A surface that is partly greasy and partly charged asks two things of an antibody: cover the nonpolar side chains, and give any buried polar group a partner. The site here, on a META domain-containing protein from unclassified Sulfuricurvum, sets a methionine-rich loop beside a helix bearing both acidic and basic residues. All structures are modeled, so read every effect on binding as a prediction, not a measurement.

The target sequence, possibly a single domain, is: MMKRIFATMTAALLIGGCSTLQIGSKDPLNGEWKSLSSSATIRFDNGRISGSDGCNRFGSAYISSGDTLMISDKMMSTMMACEPERMKSADQFRHVLMLSKRYRLGEKTLTLLGTSGEILGEFVRIEKQP

The starting antibody Fv is: VH: EVQLQESGPSLVKPSQTLSLTCSVTGDSISKRYWSWIRKFPGNKLEYMGYISASGGTSYHPSLKSRISITRDTSKNQYYLQLNSVTTEDTATYYCARFDMQYWGQGTSVTVSS VL: DIVLTQSPATLSVTPGDSVSLSCRASQSIDSFLHWYQQKSHESPRLLIKYASTRLSGIPSRFSGSGSGTDFTLSINSVETEDFGMYFCQQLMQAPATFGGGTKLEIK

Predicted starting complex, target first:
Amino acid sequence: MMKRIFATMTAALLIGGCSTLQIGSKDPLNGEWKSLSSSATIRFDNGRISGSDGCNRFGSAYISSGDTLMISDKMMSTMMACEPERMKSADQFRHVLMLSKRYRLGEKTLTLLGTSGEILGEFVRIEKQP
Amino acid sequence: EVQLQESGPSLVKPSQTLSLTCSVTGDSISKRYWSWIRKFPGNKLEYMGYISASGGTSYHPSLKSRISITRDTSKNQYYLQLNSVTTEDTATYYCARFDMQYWGQGTSVTVSS
Amino acid sequence: DIVLTQSPATLSVTPGDSVSLSCRASQSIDSFLHWYQQKSHESPRLLIKYASTRLSGIPSRFSGSGSGTDFTLSINSVETEDFGMYFCQQLMQAPATFGGGTKLEIK
Repeated sequence: MMKRIFATMTAALLIGGCSTLQIGSKDPLNGEWKSLSSSATIRFDNGRISGSDGCNRFGSAYISSGDTLMISDKMMSTMMACEPERMKSADQFRHVLMLSKRYRLGEKTLTLLGTSGEILGEFVRIEKQP
Repeated sequence: EVQLQESGPSLVKPSQTLSLTCSVTGDSISKRYWSWIRKFPGNKLEYMGYISASGGTSYHPSLKSRISITRDTSKNQYYLQLNSVTTEDTATYYCARFDMQYWGQGTSVTVSS
Repeated sequence: DIVLTQSPATLSVTPGDSVSLSCRASQSIDSFLHWYQQKSHESPRLLIKYASTRLSGIPSRFSGSGSGTDFTLSINSVETEDFGMYFCQQLMQAPATFGGGTKLEIK
């Protein structure tokens, strides 16, 4: 249980926002995910979270432990102004990320959950063609 | 036509809170993001922060401990509060829509004893 | 923070001259750069968004170019109404910092 969290924490702390080609695929969150409710995408990479909120690119750090997920509120983001509906959707997505405290993984699915287990957001894994 | 108008005091004493209002007409503040910017003596511009369509905020890191941006959607207004001001906070303050296409005319604030 | 360095600090020209204003970023900001004009006692006016897109109502003599770290605002045949301050702003990374400005003044 704690081994993956410690490895994720250590990699994130040691890397300081850098990615390595030797991504330890021990974190089951690793990879790219697409929102089922918007055009947002998430990439997890051993303690680093990044992606698109549908308008702006974002980046932050995360720590996972068992089914627990903690995403840093020190989020970096571009500051583009998109159409109002995209801006609203992007805002809702970032809210989902900040409220997320737990997660559930299926084979190709990711569900982000709040403190009480309430469903906040649902995602599917993005698969690259061989 | 979208119009923004700043209002508030022109003189604030050190250690007090600066409070400004931006009144918006021609657009709904609940549907967009809204910004505060200031210009110091010497023509230095600083982006202070914004409030999102849902009321979420983002602040310049150097201001994060002292700044608050809030809104009242029923009045179509959003607000700036800057706590514990010093003479270094003397500036012209602007409200602007997040896309930077519409600005208020600016309000000059002096922090002085 | 991303630092934007504008040069020259002051540019003295005669109406009819063509000029180029420089904005250089301390790291790549792709094309996430805005250009503003500010005349005395007025609010800033957005001229160019995202490095090269001129806003509606901005005269065609204004154009923007560049990407990465080096950006240019060009004014072809400066008119008397163009004198004032010009600022660049980066939108790549919060805080959305501004450059120090270039003053365009009559010779």

Numbering runs sequentially along each chain. Antibody residues are marked HC (heavy chain) or LC (light chain), and unmarked residues belong to the target. Each mutant is built from and compared with the working design, the best so far, which at first is the starting Fv.

Rate HC Y33A, HC S52G and HC S54M together: do they help, hurt or leave binding alone? They are predicted to hurt. HC Y33, in CDR-H1, rests against M87 and D91 and hydrogen-bonds to R94 and the M87 backbone; alanine is too short for any of this. In CDR-H2, both serines give up side-chain hydrogen bonds to D91. HC M54 gains packing against K88, D91 and Q92, but this apparently cannot repay the losses.

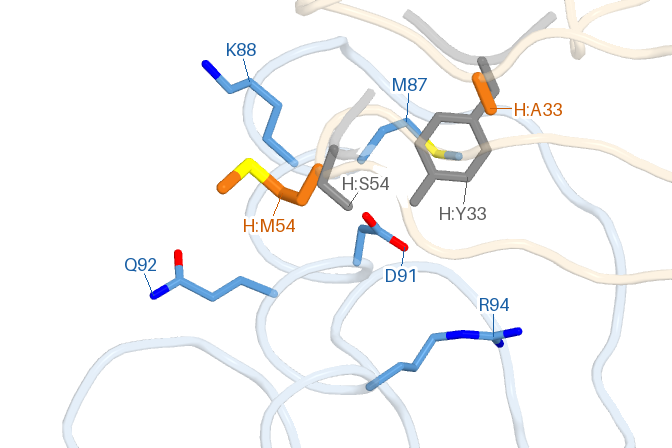
HC S54M and HC Y33A near M87, K88, D91, Q92 and R94, with old side chains gray, new ones orange and target residues blue. Only one of the repeated predictions is pictured each time, with dashes for its possible hydrogen bonds; the discussion ignores those that don't recur across predictions.

True or false: the mutant with HC Y50T, HC S52P and LC Y50F binds less tightly than the working design. True, and by a wide predicted margin. No reliable pose emerges, so only the old contacts offer clues. HC Y50 lies against M79, HC S52 hydrogen-bonds to D91, and LC Y50, in CDR-L2, covers M80 while bonding to the A81 backbone. The mutations shrink the first side chain and strip the hydroxyls from the other two.

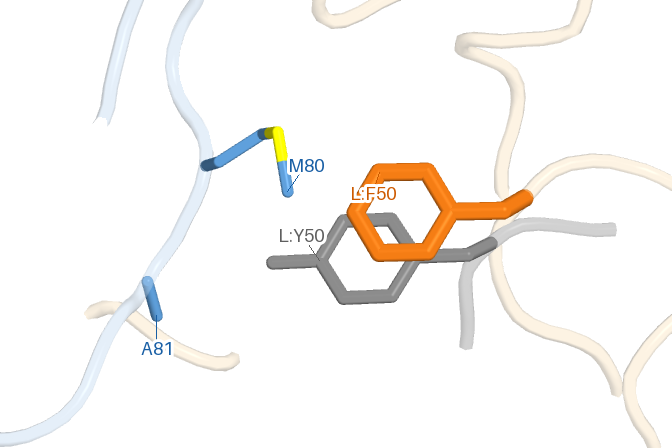
LC Y50F beside M80 and A81.

Briefly, what do HC F98G, HC D99E and LC Y50R do to binding? They are predicted to impair it severely, and the model cannot place the antibody with confidence. HC F98, in CDR-H3, spans M79, A81 and M87, so glycine probably leaves a cavity between loop and helix. Arginine brings charge to where LC Y50 covers M80, while HC D99 only grazes A81 to begin with.

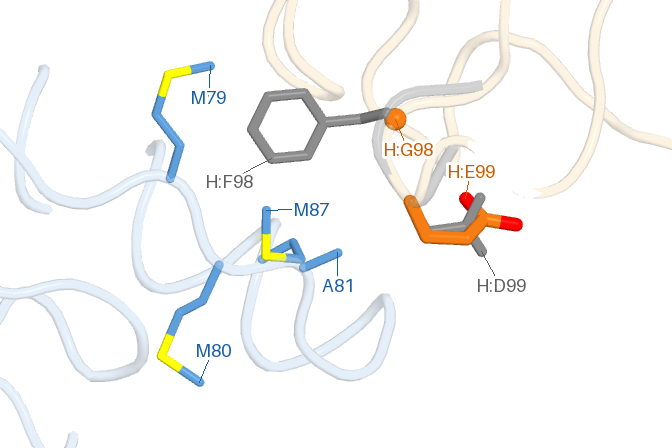
HC F98G and HC D99E laid onto the earlier pose, with M79, M80, A81 and M87.

Could you say whether the antibody attaches better after HC S52Y, HC S54Y and LC L91F? No, it is predicted to attach far less well. The two serines bond to D91, and LC L91, in CDR-L3, touches M79 and pairs with its backbone. Three aromatic rings may overcrowd these close contacts, though there is no dependable pose to confirm it.

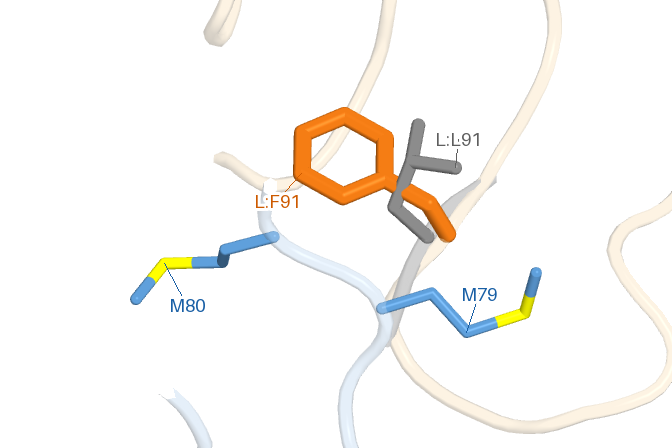
LC L91F beside M79 and M80.

Would you call HC K31I, LC Y50L and LC Q93H a gain or a loss? Seemingly a loss, by prediction. LC H93 settles against M76, which glutamine only brushes, and LC A94 gains a backbone bond to S77. But LC L50 hardly reaches M80 and cannot bond to A81, which is the likelier source of trouble. HC position 31 stays at the fringe of P84 with either residue.

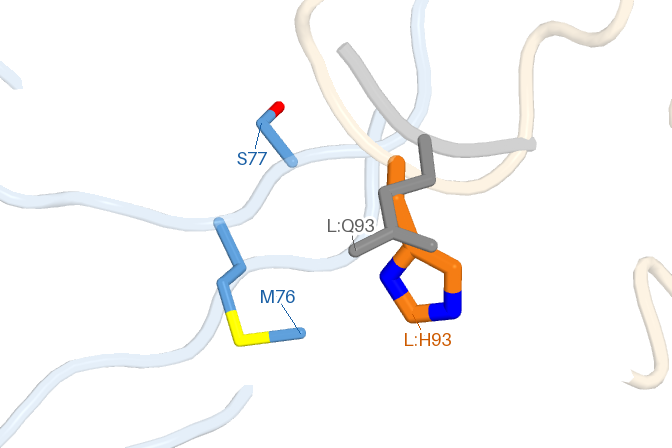
LC Q93H beside M76 and S77.

How do HC Y33F, HC S52H and LC M92S rate: helpful, harmful or neutral? Harmful, the model predicts. HC H52 still bonds to D91, and LC position 92 makes only glancing contacts before and after. HC F33 keeps the packing on M87 and D91 but loses the hydrogen bonds to R94 and the M87 backbone. This suggests that the tyrosine hydroxyl matters, although it is not tested alone.

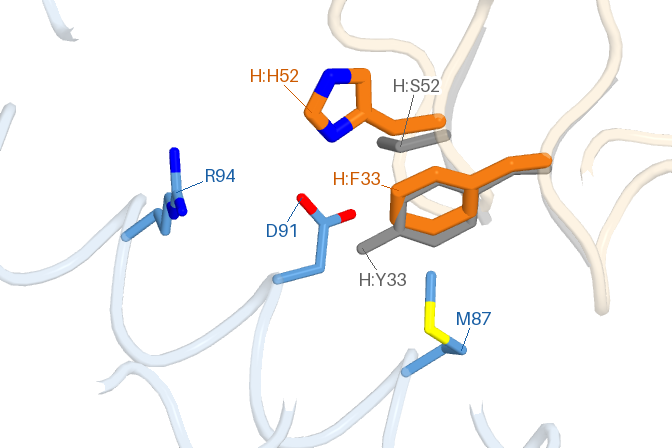
HC Y33F and HC S52H near M87, D91 and R94.

True or false: HC G56L, LC D30E and LC Q93L give a mutant that binds less tightly. False; it is predicted to bind more tightly, and becomes the working design. HC L56 reaches H95, where glycine has no lasting contact, and LC L93 lies against M76. LC E30, in CDR-L1, preserves the salt bridge to R57, and the HC A53 backbone gains a bond to D91. Burying more surface at the edges while sparing the center plausibly explains the gain, but no single mutation can claim it.

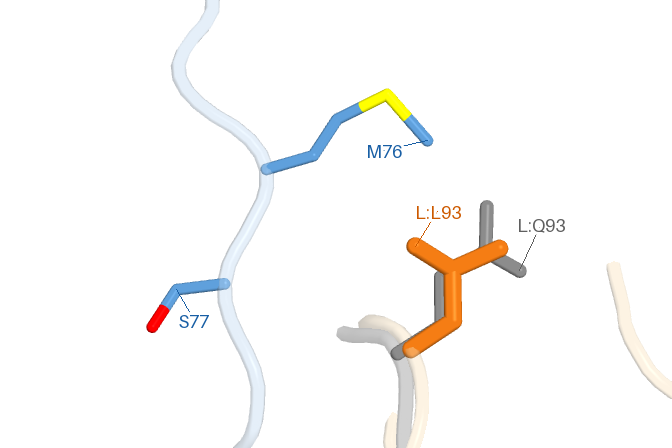
LC Q93L beside M76 and S77.

In brief, how do HC S52N, HC S54D, LC Y50F and LC L93Q affect binding? The prediction is that they impair it. HC S54 bonds to D91 and, in this working design, to H95; aspartate instead puts a negative charge beside that of D91, and probably repels it. HC N52 loses its own bond to D91, LC F50 keeps M80 but loses the A81 bond, and LC Q93 gives back the M76 packing.

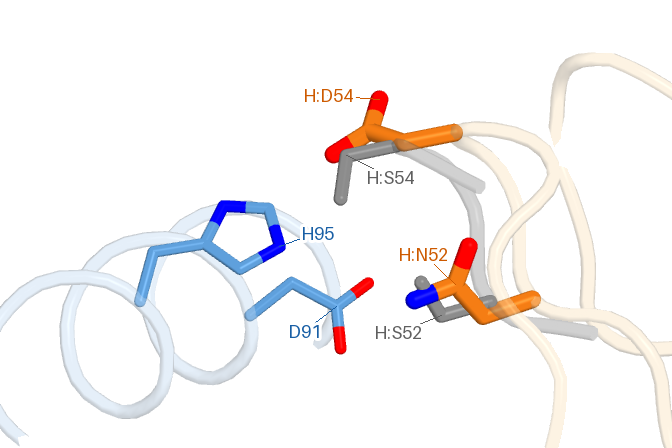
HC S54D and HC S52N near D91 and H95.

Can you tell whether attachment improves with HC Y33K, HC L56Y, LC L93W and LC A94N? No, it is predicted to be much poorer, and the pose shifts. LC W93 lies against M76 and S77, and LC N94 bonds to the backbone of M75 and S77. On the helix, however, HC K33 loses the D91 packing and the M87 backbone bond, while HC Y56 trades H95 for M98. New loop contacts seem unable to offset a disturbed hold on the helix.

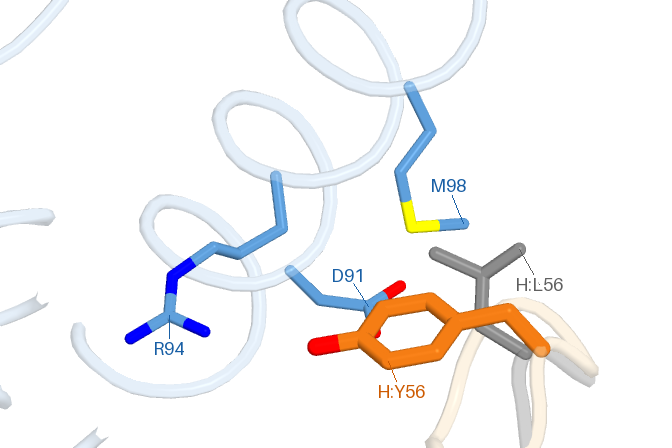
HC L56Y with D91, R94 and M98, the earlier antibody laid onto the new pose.

In your view, are HC Y33L, HC D99A and LC L93H a gain or a loss? Seemingly a large loss, with no trustworthy pose in the prediction. Leucine cannot supply the hydrogen bond that HC Y33 makes to M87, and histidine is a more polar neighbor for M76. HC D99 scarcely meets the target, so contacts say little about its part.

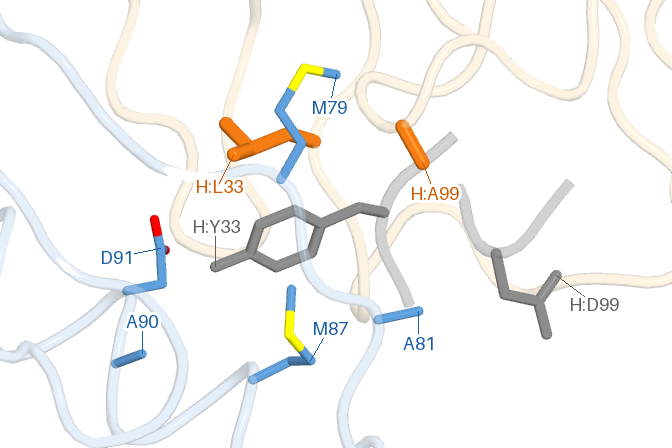
HC Y33L and HC D99A near M79, A81, M87, A90 and D91.

Rate HC L56F, HC F98I and LC Y50P: do they help, hurt or change nothing? They are expected to hurt. HC I98 loses M79 and only skims A81 and M87, suggesting that a branched side chain cannot fill the space of the flat ring. HC F56 comes away from H95, and LC P50 still meets M80 but has no hydroxyl for A81.

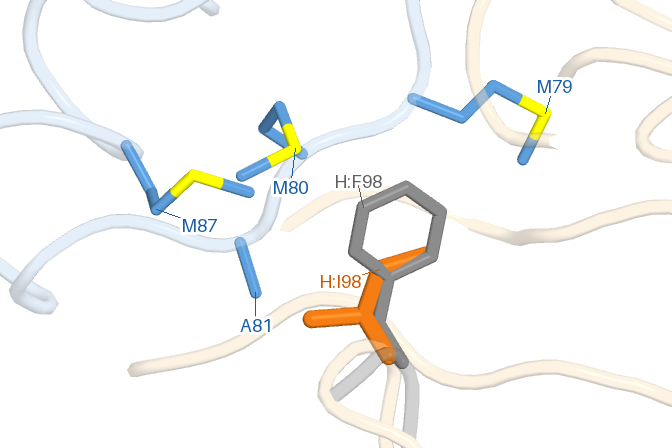
HC F98I among M79, M80, A81 and M87.

True or false: the mutant carrying HC A53M, HC S54T, LC M92Y and LC A94T binds less tightly. False; its predicted binding is tighter, and it becomes the working design. HC M53 stretches over P84, M87 and K88 while keeping its backbone bond to D91. HC T54 retains the bonds to D91 and H95 and now packs against both, as suits a hydroxyl with an added methyl. LC T94 bonds twice to the S77 backbone and touches M79, although HC Y50 lets go of that methionine. LC Y92 remains peripheral. The gain belongs to the set as a whole.

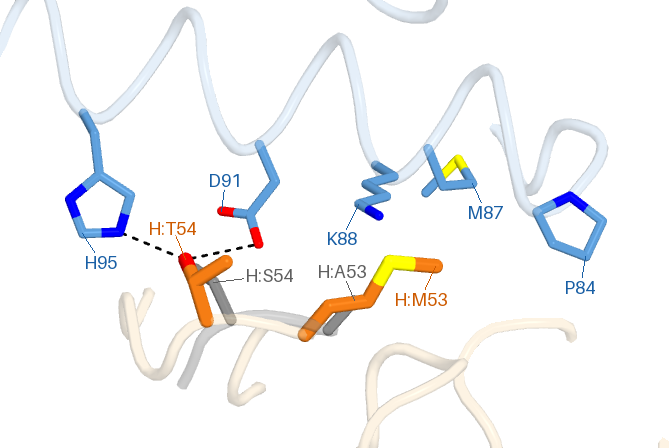
HC S54T and HC A53M near P84, M87, K88, D91 and H95.

Briefly, what becomes of binding with HC S52R, LC Y50F, LC Y92S and LC T94M? It is predicted to fall sharply. Arginine might seem a good partner for D91, but HC R52 loses the serine's hydrogen bond and comes close to the equally positive R94. LC M94 forfeits both bonds to S77, and LC F50 the bond to A81. LC S92, like the tyrosine, makes little contact.

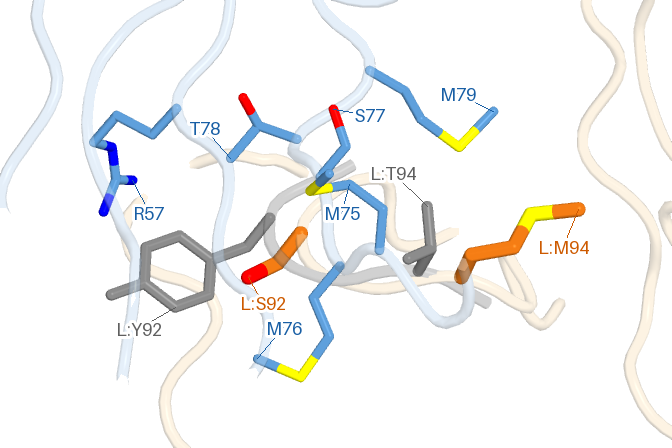
LC T94M and LC Y92S near R57 and the loop from M75 to M79.

Could you say whether HC Y33K, LC E30D and LC L93F make the antibody attach better? No, predicted attachment is far weaker. LC F93 still covers M76, but HC K33 leaves M87 and merely brushes D91, and HC F98 loses M87 too. LC D30 fails to hold R57. Since that same aspartate reaches R57 in the starting Fv, its shorter length cannot be the whole explanation.

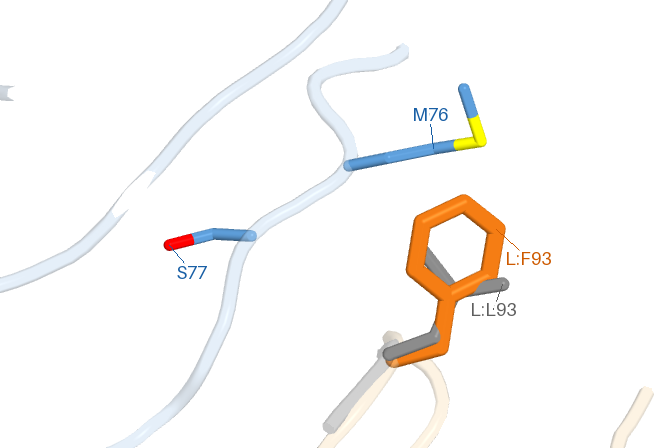
LC L93F beside M76 and S77.

Would you judge HC T54S, LC F32L and LC T94S a gain or a loss? Seemingly neither; the prediction is a wash, and the working design stays. HC S54 keeps its bonds to D91 though it loses H95, and LC S94 preserves the contacts with S77 and M79. LC L32 covers T78 and M80 as phenylalanine does, and HC Y50 returns to M79. These conservative mutations appear to retain the chemistry that counts.

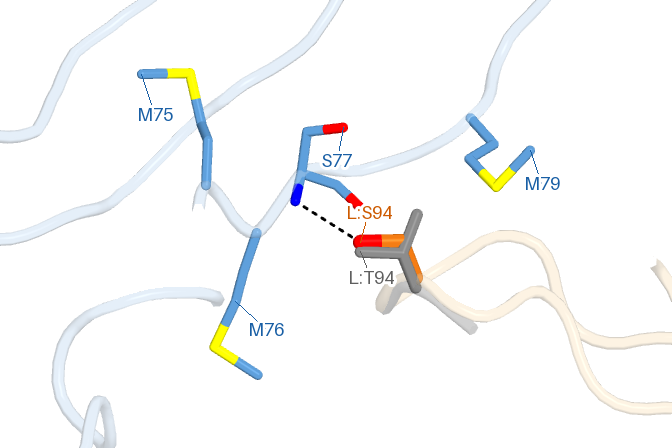
LC T94S with M75, M76, S77 and M79, the earlier antibody laid onto the new pose.

How would you rate HC T54R, HC L56Q and LC Y92V: helpful, harmful or neutral? Very harmful, according to the model. HC R54 forms a salt bridge with D91, but the threonine's hydrogen bonds go, as do those from HC M53 to D91 and HC Y33 to the M87 backbone. HC Q56 abandons the leucine's packing on R94 and H95, while LC V92 stays marginal. One ion pair seems a poor exchange for a close-fitting network.

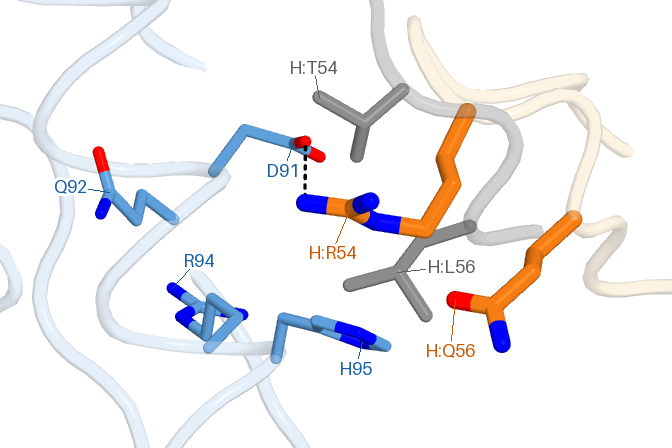
HC T54R and HC L56Q near D91, Q92, R94 and H95.

True or false: HC K31M, HC Y33V and LC L91Y leave the antibody binding less tightly. True, as predicted by the model. LC Y91 keeps the M79 contacts and adds M80, but LC Y50 loses its bond to A81. HC V33 is too short to bond to M87 or pack well on the helix, a likely cost. HC M31 only grazes P84, as lysine does.

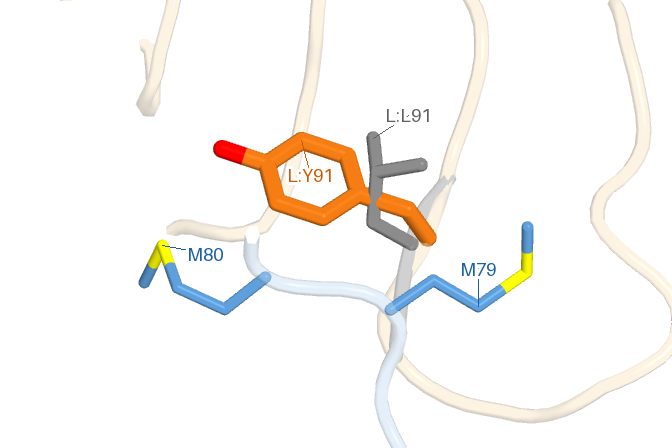
LC L91Y beside M79 and M80.

The best design overall is the last working design, which carries HC A53M, HC S54T, HC G56L, LC D30E, LC M92Y, LC Q93L and LC A94T. It is predicted to bind far better than the starting Fv, and its interface is modeled with confidence.

Its sequence is: VH: EVQLQESGPSLVKPSQTLSLTCSVTGDSISKRYWSWIRKFPGNKLEYMGYISMTGLTSYHPSLKSRISITRDTSKNQYYLQLNSVTTEDTATYYCARFDMQYWGQGTSVTVSS VL: DIVLTQSPATLSVTPGDSVSLSCRASQSIESFLHWYQQKSHESPRLLIKYASTRLSGIPSRFSGSGSGTDFTLSINSVETEDFGMYFCQQLYLTPATFGGGTKLEIK

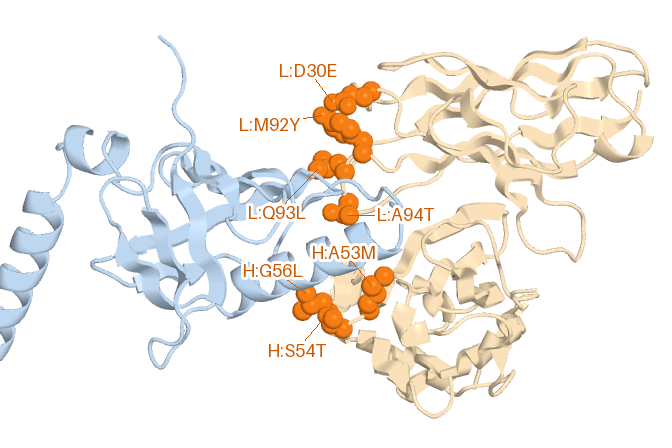
The whole final complex, with the target pale blue, the antibody pale orange and the side chains that differ from the start as orange spheres.

What does this target want from a binder? On the loop, the predictions favor nonpolar cover for the methionines and hydrogen bonds to the backbone. HC Y47, LC L91 and LC A96 surround M79, and the ring of HC F98 links it to A81 and M87. Tyrosine at LC position 50 serves both M80 and A81. Phenylalanine or leucine suits LC position 32, leucine at LC position 93 covers M76, and threonine or serine at LC position 94 bonds to S77.

On the helix, the predictions favor HC Y33 against M87 and small hydroxyl side chains facing D91: serine at HC position 52, and threonine or serine at HC position 54. Nonpolar HC M53 and HC L56 extend the contact on either side. At the rim, LC E30 pairs with R57 and HC K64 with D73.

The predictions argue against charged or bulky residues at HC positions 52 and 54, and against shrinking HC F98. Every mutant that replaces HC Y33 or LC Y50 also fares worse. Because the mutations always come in groups, these preferences are inferences from recurring patterns.